The target is the outer membrane lipoprotein blc from Chlorobiaceae.

Target sequence: MFRKLFTSSKPVTRGPETVAQVDVRKYCGTWYEIASFQPKEQRSCTKTKAEYTLNSAGYVDVRNSCRKKGRERAIRARAYVLPDSGNAKLLVKFFRIIKGDYWIVSLADDYAWAAVSSPAMRSLWILSRTPYMEDSVYEGIVRMLEDKGFDVARLRKTPQGE

Starting minibinder sequence: MSEEIEELLARAERLFRRVVEKRAGSGMAANMFDELVEQFRRELEQLDEAEQRRQIEEFIAELRAYL

Backbone model:
């Protein structure tokens, strides 16, 4: 007589699953924003990118920039890898007090692209090492993010061309 | 939080929006603005009023350096 136990699945998540491990040195460098959840009033920017540099003190120097009306706009921050996160969760500090969570929810095996979100899934970015992404690659990433529970209808492509 | 602290935080939020619009334009600070403010409020709610005031006033002072 086989004993059968049916365990109810109880996968209640308060945030998206992140990638298991990230090599921080390999993750650093330049990331171009391909798409994001964008406030409507902020859509006049082009060439949005992030530049990450690993500091010898153990944090990541962050420079986010874009062009608006022919001028570069840029802001700096520091990102700190959270312990026990496989380096996939970072705390990004703007100024001394203001901070936000940066969760790497998907990452290409060769680090050619990444998807990043906030824990509440209210923010989402699709990033690439180059300012362009082939449409079929983009569409595949979007479908994967939708399967993870993101409201992908909110994604807006970010202008990267001259 | 008290009415005085709420008014001080509202002033800080308005300054923060101006700095983000002037300096960032897009990216994480702009796209996450509401989440950043909500996080700061949650942290303040764990503090007494004297510490709430001190942190908000320090934030305002820092923001003014970017205007």
């Amino acid at each position: 007589m086989f004993r059968k136990l049916f365990t109810s699945s109880k996968p209640v998540t308060r945030g998206p699953e992140t990638v298991a491990q990230v090599d921080v040195r390999k993750y650093c460098g330049t990331w171009y924003e391909i798409a994001s959840f964008q406030p409507k009033e902020q859509r006049s920017c082009t060439k949005t990118k992030a530049e990450y540099t690993l500091n010898s003190a153990g944090y990541v120097d962050v420079r986010n920039s874009c062009r608006k009306k022919g001028r570069e706009r840029a802001i700096r921050a520091r990102a700190y890898v959270l312990p026990d996160s496989g380096n996939a969760k970072l705390l990004v500090k703007f100024f001394r007090i203001i901070k936000g969570d940066y969760w790497i929810v998907s990452l290409a095996d060769d680090y050619a692209w990444a998807a990043v979100s906030s824990p509440a899934m209210r923010s989402l970015w699709i990033l690439s090492r180059t300012p362009y992404m082939e449409d079929s690659v983009y569409e595949g990433i979007v479908r994967m993010l939708e399967d993870k529970g993101f409201d992908v209808a909110r994604l807006r492509k970010t202008p990267q061309g001259e | 939080m008290s009415e005085e602290i709420e008014e001080l935080l509202a002033r800080a939020e308005r300054l923060f929006r101006r700095v983000v619009e002037k300096r960032a334009g897009s990216g994480m600070a702009a796209n996450m603005f509401d989440e950043l403010v909500e996080q700061f409020r949650r942290e303040l709610e764990q503090l007494d009023e004297a510490e709430q005031r001190r942190q908000i006033e320090e934030f305002i002072a820092e923001l003014r350096a970017y205007l």

Every structure and binding outcome here is a prediction drawn from a computed interface, not a measurement.

Binder residue M28, in helix 2, rests against the target's V92, F94, Y102 and W125. Is the mutation M28Y worth making?

Result: Probably, yes. A gain in binding is predicted. Tyrosine keeps those neighbours and adds hydrogen bonds to the backbone of target G100 and D101. Its ring likely suits the aromatic pocket, while its hydroxyl engages polar groups that methionine leaves unused. This variant becomes the template, the design on which further mutations are made.

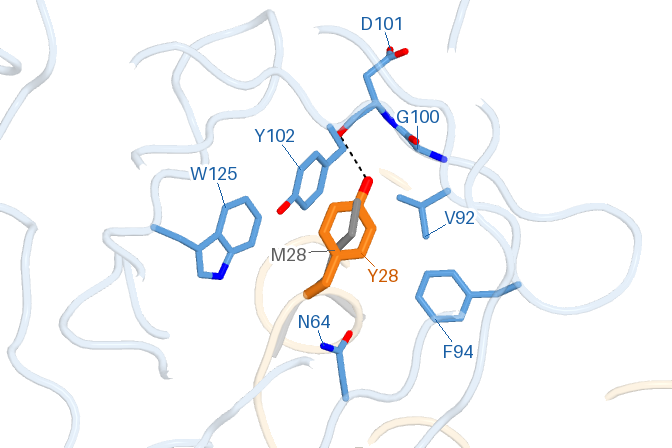
M28Y near target F94, G100, D101, Y102 and W125, with the old side chain gray, the new one orange and target residues blue. In every panel, a dashed line is a polar contact in that particular model; the text goes by what most predictions agree on, which may be fewer bonds.

In the binder's loop, A24 touches target I75, while S26 meets target Q42, C45 and C66 and hydrogen-bonds to T48. In helix 2, E43 forms a salt bridge with target K99. What happens to binding with A24L/S26Q/E43V?

Result: Binding is predicted to deteriorate, so the template stays. L24 still touches target I75, but Q26 trades the T48 hydrogen bond for one to target R43, and V43 cannot form the salt bridge. Glutamine may be too long for the serine's niche, though the mutations are not tested separately.

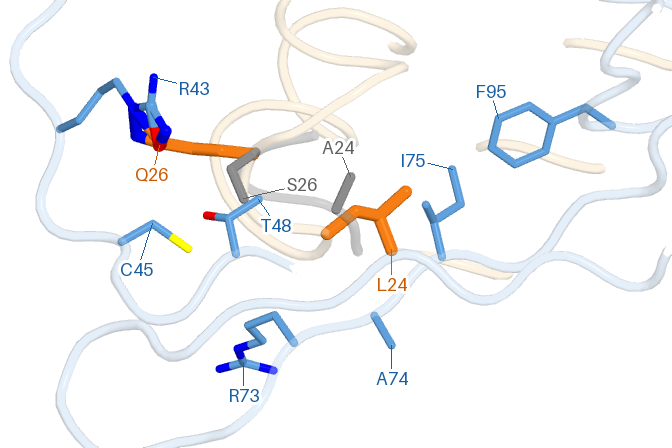
S26Q and A24L, with target R43, C45, T48 and I75.

Binder E35, in helix 2, hydrogen-bonds to target S118 and S123 and lies against R122. Does the E35Y variant retain less affinity than the template?

Result: Yes, it is predicted to retain less, and E35 is kept. Tyrosine leaves those partners to touch target G100 and hydrogen-bond to D101. A carboxylate seems the better match for serine hydroxyls beside a positively charged arginine.

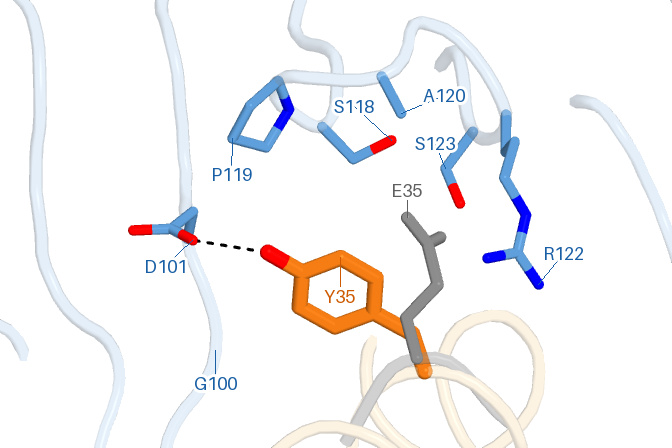
E35Y among target G100, D101, S118, R122 and S123.

Binder L36, in helix 2, contacts target F94, I98 and K99. In helix 3, E62 and L63 meet target F95, and E62 also touches R96 and hydrogen-bonds to its backbone. Is L36M/E62H/L63Y worthwhile?

Result: Probably not; binding is predicted to fall, and the variant is dropped. M36 additionally reaches target G100 and Y63 bonds to the backbone of target F94, but H62 lets go of R96. Binder F16, F59 and Y66 all lose touch with target F95, suggesting that the mutations together disturb the hydrophobic cluster around that ring.

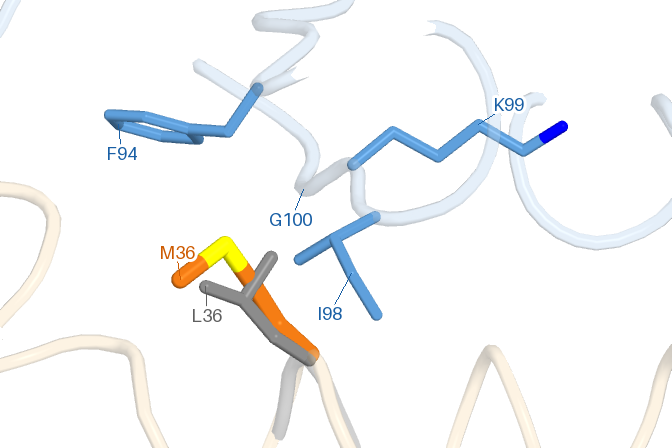
L36M beside target F94, I98, K99 and G100.

The template's Y28 sits among target V92, F94, Y102 and W125, bonding to the backbone of G100 and D101. How does binding respond to Y28N?

Result: Binding is expected to deteriorate sharply, so tyrosine stays. Asparagine touches and hydrogen-bonds to target W125 alone, and binder S26 loses its contacts with target Q42, C45 and T48. A short polar side chain probably leaves much of the hydrophobic pocket empty.

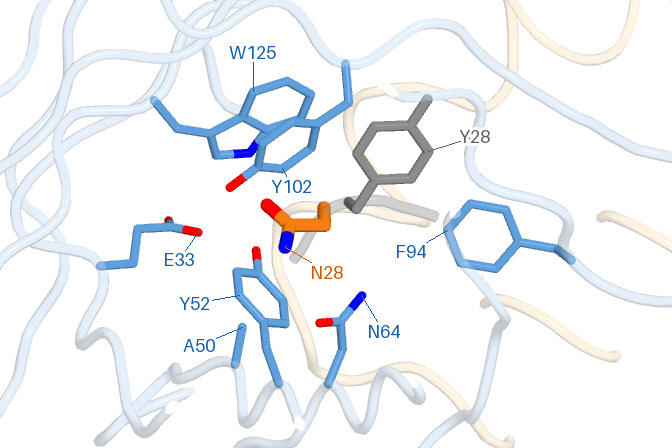
Y28N with target N64, F94, Y102 and W125.

G25, in the binder's loop, only grazes target Q42, C45 and C66. Does the G25P variant hold less affinity than the template?

Result: No, it is predicted to hold more. Proline settles against target C45, C66, K68 and R73, and binder S26 draws closer to target T48. The ring supplies nonpolar surface that glycine lacks and may also stiffen the loop in a suitable shape. G25P joins M28Y in the template.

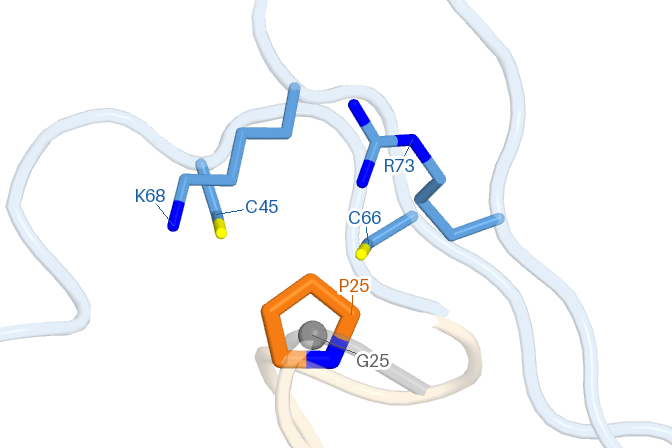
G25P next to target C45, C66, K68 and R73.

In binder helix 2, Q39 brushes target K99 and F40 lies against I97 and I98. In helix 3, F59 contacts target F95 and I98. Is Q39R/F40A/F59L worth making?

Result: Probably, yes. Stronger binding is predicted, and all three mutations enter the template. R39 runs alongside target K99 and forms a salt bridge with D101. A40 retains target I97, L59 meets F95, I97 and I98, and binder L44 and Q55 now reach target I97 and R96, respectively. The charge pair may help, as may smaller side chains that let the target's loop nestle closer, but no single mutation can be credited.

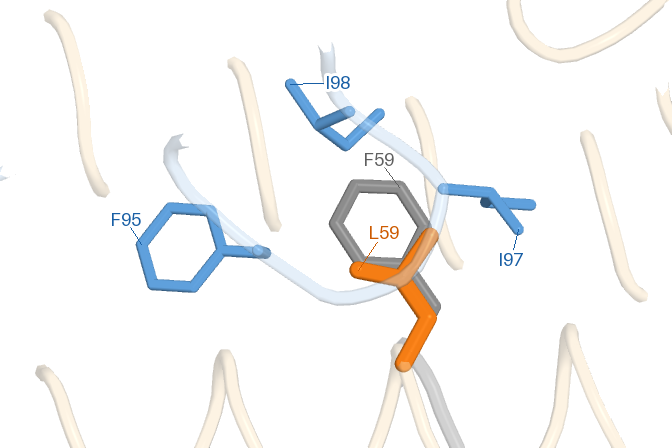
F59L with target F95, I97 and I98.

Binder Y28 fills the aromatic pocket. In helix 3, Q55 hydrogen-bonds to target R96 and touches I97, while Y66 meets target I75 and F95 and bonds to the R76 backbone. What happens when the binder carries Y28I/Q55Y/Y66Q?

Result: Predicted binding weakens, and the template is unchanged. I28 keeps the pocket's aromatic contacts and bonds through its backbone to target N64, but loses V92, G100 and D101. Y55 and Q66 still touch the target without their predecessors' hydrogen bonds. Losing these polar anchors plausibly matters, though each mutation's share is unknown.

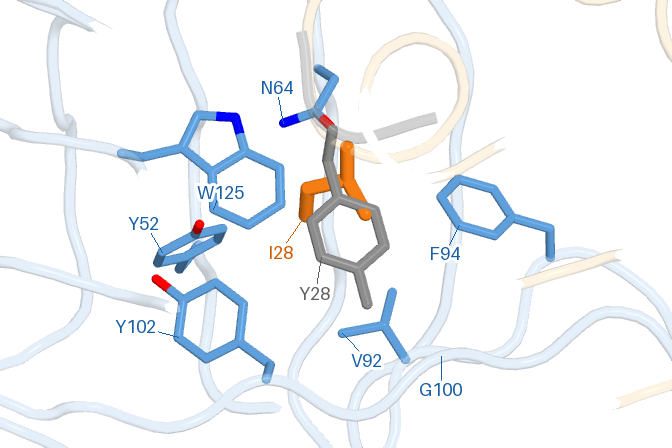
Y28I amid target N64, V92, F94, Y102 and W125.

Binder Y28 both contacts the rings of target F94, Y102 and W125 and bonds to the G100 and D101 backbone. Does Y28R leave the binder with less affinity?

Result: Yes, less affinity is predicted, so Y28 remains. Arginine turns toward target N64 and forms a salt bridge with E33, while binder P25 slips away from target C45, K68 and R73. The new charge pair apparently cannot repay the vacated pocket and shifted loop.

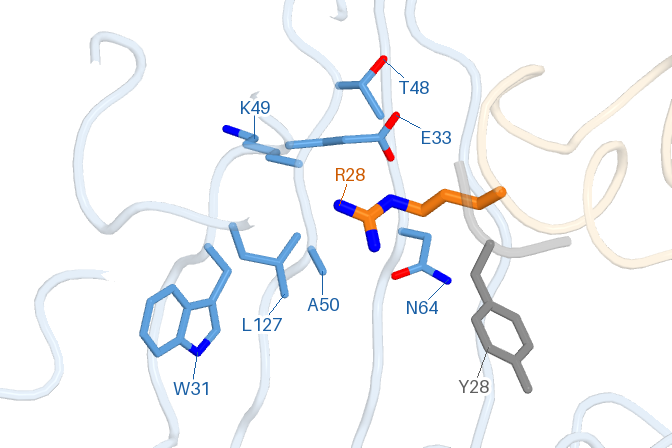
Y28R with target W31, E33, T48 and N64.

Binder L36 contacts target F94, I98 and K99, and L59 contacts F95, I97 and I98. R54, in binder helix 3, lies near the like-charged target R96. Is L36N/R54H/L59I worth a try?

Result: Probably not; binding is predicted to fall steeply, and the variant is set aside. The binder cannot be placed reliably on the target, so contacts offer no explanation. Putting polar asparagine against a hydrophobic patch is one possible cause, but it is not isolated here.

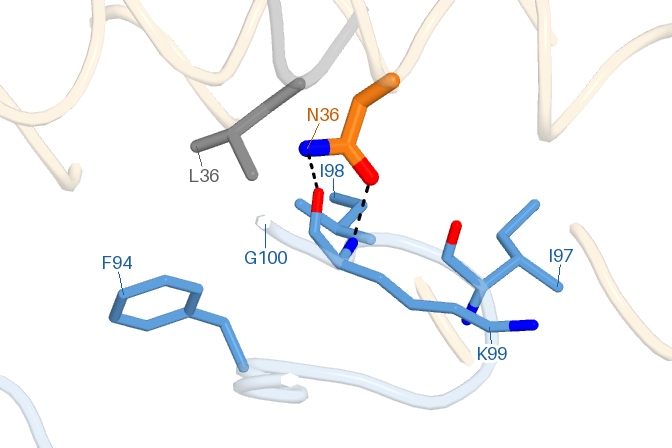
L36N with target F94, I97, I98 and K99.

E38, in binder helix 2, forms a salt bridge with target R122. What does E38G do to binding?

Result: Binding is expected to stay about level, and the template keeps E38. Glycine makes no lasting contact with the target. The bridge seems to contribute little, perhaps because water competes for both charges.

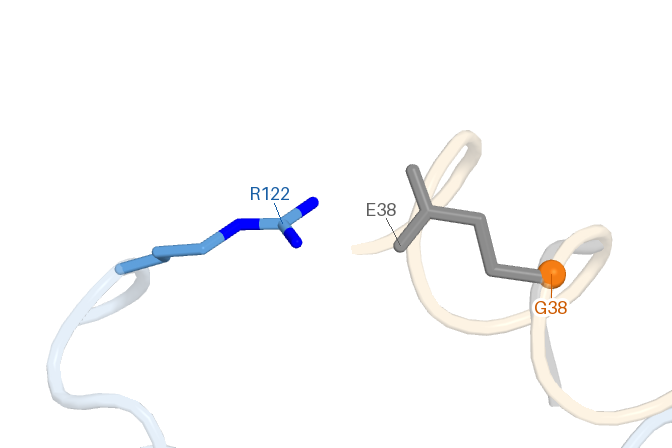
E38G opposite target R122.

Binder G27, in the loop, skims target E33, T48 and W125. In helix 2, A29 touches target F94 and E38 pairs with R122. Does the G27E/A29L/E38D variant retain less affinity than the template?

Result: Yes, far less is predicted, and it is not carried forward. E27 meets target C45, L29 adds target I75, and D38 preserves the salt bridge. However, binder P25 and S26 both lose target C45, and P25 also loses K68. Added bulk at positions 27 and 29, or a negative charge near target E33, may displace the loop.

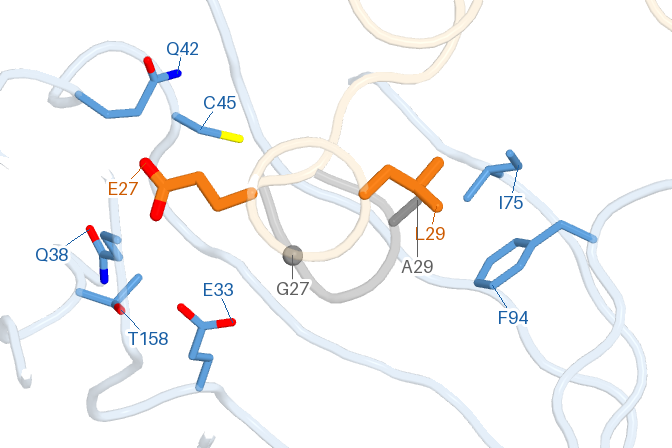
G27E and A29L, with target E33, C45, I75 and F94.

Binder E62 lies against target F95 and R96 and hydrogen-bonds to the R96 backbone. Is E62Q worth making?

Result: Not for binding; little change is expected, and E62 stays. Glutamine keeps the backbone bond and the contact with target F95, though it no longer rests against R96. The negative charge therefore appears dispensable.

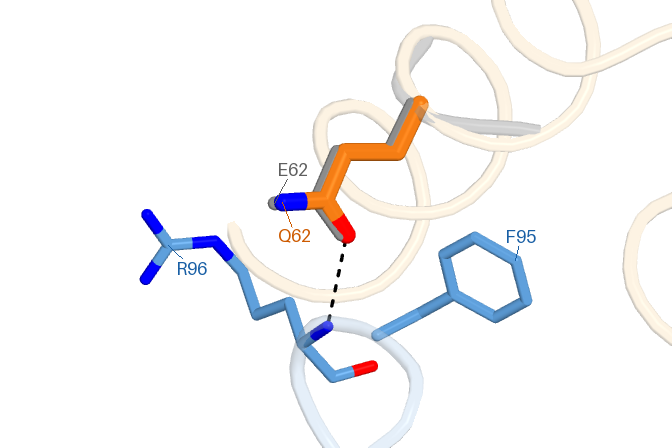
E62Q beside target F95 and R96.

M32, in binder helix 2, touches target S118 and W125. What happens to binding with M32F?

Result: Binding is predicted to decline, so methionine is retained. Phenylalanine reaches target F94, G100, S123 and W125, but binder P25 shifts from target C45, K68 and R73 toward N64 and S65. The rigid ring may gain its new neighbours at the expense of the loop's fit.

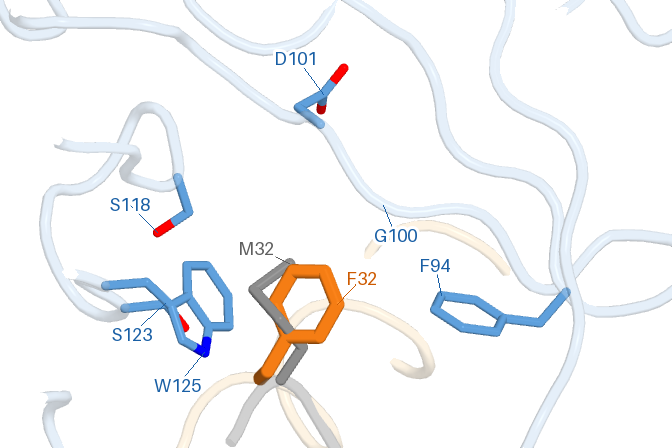
M32F among target F94, G100, S118, S123 and W125.

E38L replaces the binder glutamate that pairs with target R122. Does this variant have less affinity than the template?

Result: No, predicted affinity is about the same, and the template stands. Leucine gives up the salt bridge and only brushes target L5. As with glycine, the charge at this position does not seem to be missed.

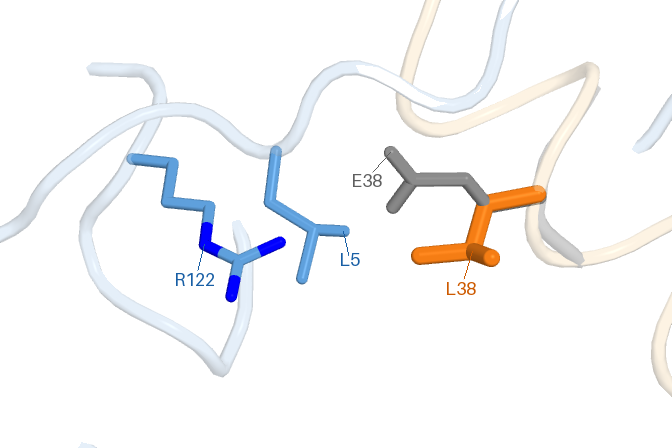
E38L with target L5 and R122.

M32A trims the binder side chain lying against target S118 and W125. Is it worth it?

Result: Not for binding; no real change is expected, and M32 remains. Alanine makes only glancing contact with target S123 and W125, and binder Y28, R39 and E62 each lose a little contact. Taken with M32F, this suggests that avoiding crowding matters more here than filling space.

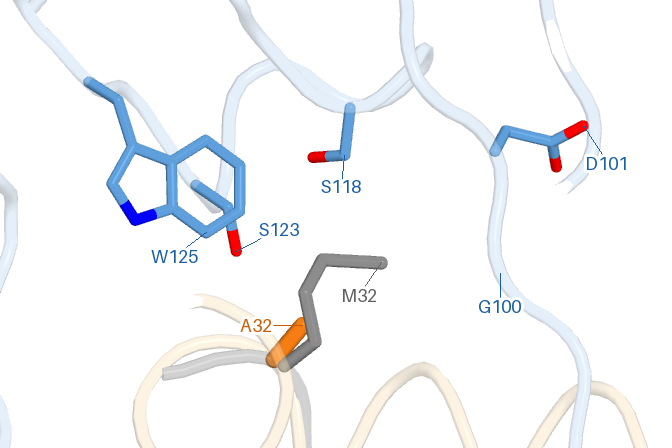
M32A near target S118, S123 and W125.

Binder E43, in helix 2, forms a salt bridge with target K99. How does binding fare with E43G?

Result: Binding is predicted to hold roughly level, so the mutation is not adopted. Glycine has no stable target contact, implying that this bridge also adds little. Its loss alone is thus unlikely to explain the decline with A24L/S26Q/E43V.

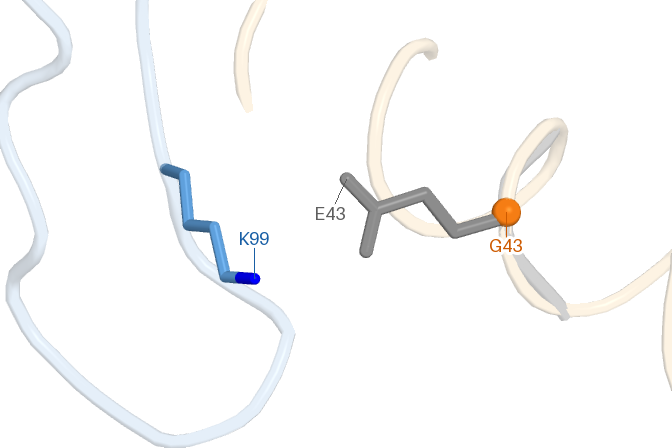
E43G opposite target K99.

The best design overall is M28Y/G25P/Q39R/F40A/F59L. It is predicted to bind far better than the starting design, and its interface is modelled with confidence.

Final sequence: MSEEIEELLARAERLFRRVVEKRAPSGYAANMFDELVERARRELEQLDEAEQRRQIEELIAELRAYL

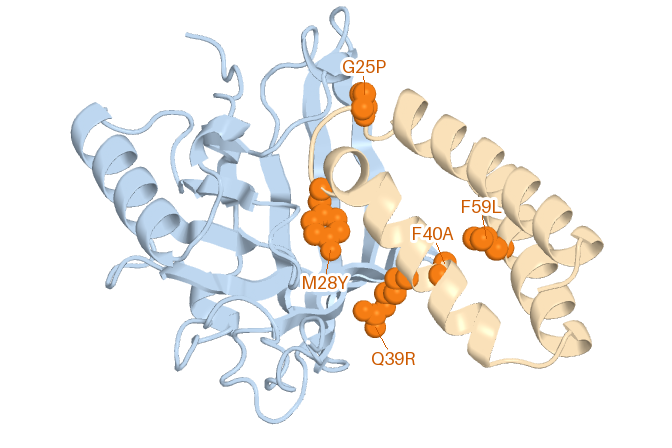
The final complex, with the target pale blue, the binder pale orange and side chains that differ from the start as orange spheres.

What does this target want from a binder? The predictions favor tyrosine at binder position 28, with a ring for the pocket formed by target V92, F94, Y102 and W125 and a hydroxyl for the G100 and D101 backbone. They favor proline at 25, in a loop of otherwise small residues near target C45 and C66, and glutamate over tyrosine at 35, facing target S118, R122 and S123.

Around target F94, F95, I97 and I98, the favored binder presents a hydrophobic surface that includes F16, L36, L59, L63 and Y66. The smaller A40 and L59 are supported as a set with R39, which pairs with target D101. The negative charges at binder positions 38, 43 and 62 each appear optional, and position 32 accepts methionine or alanine.

The predictions argue against asparagine or arginine at 28 and phenylalanine at 32. With less certainty, since these mutations come in combinations, they also discourage enlarging the small residues at 24, 26, 27 and 29 or placing a polar side chain at 36.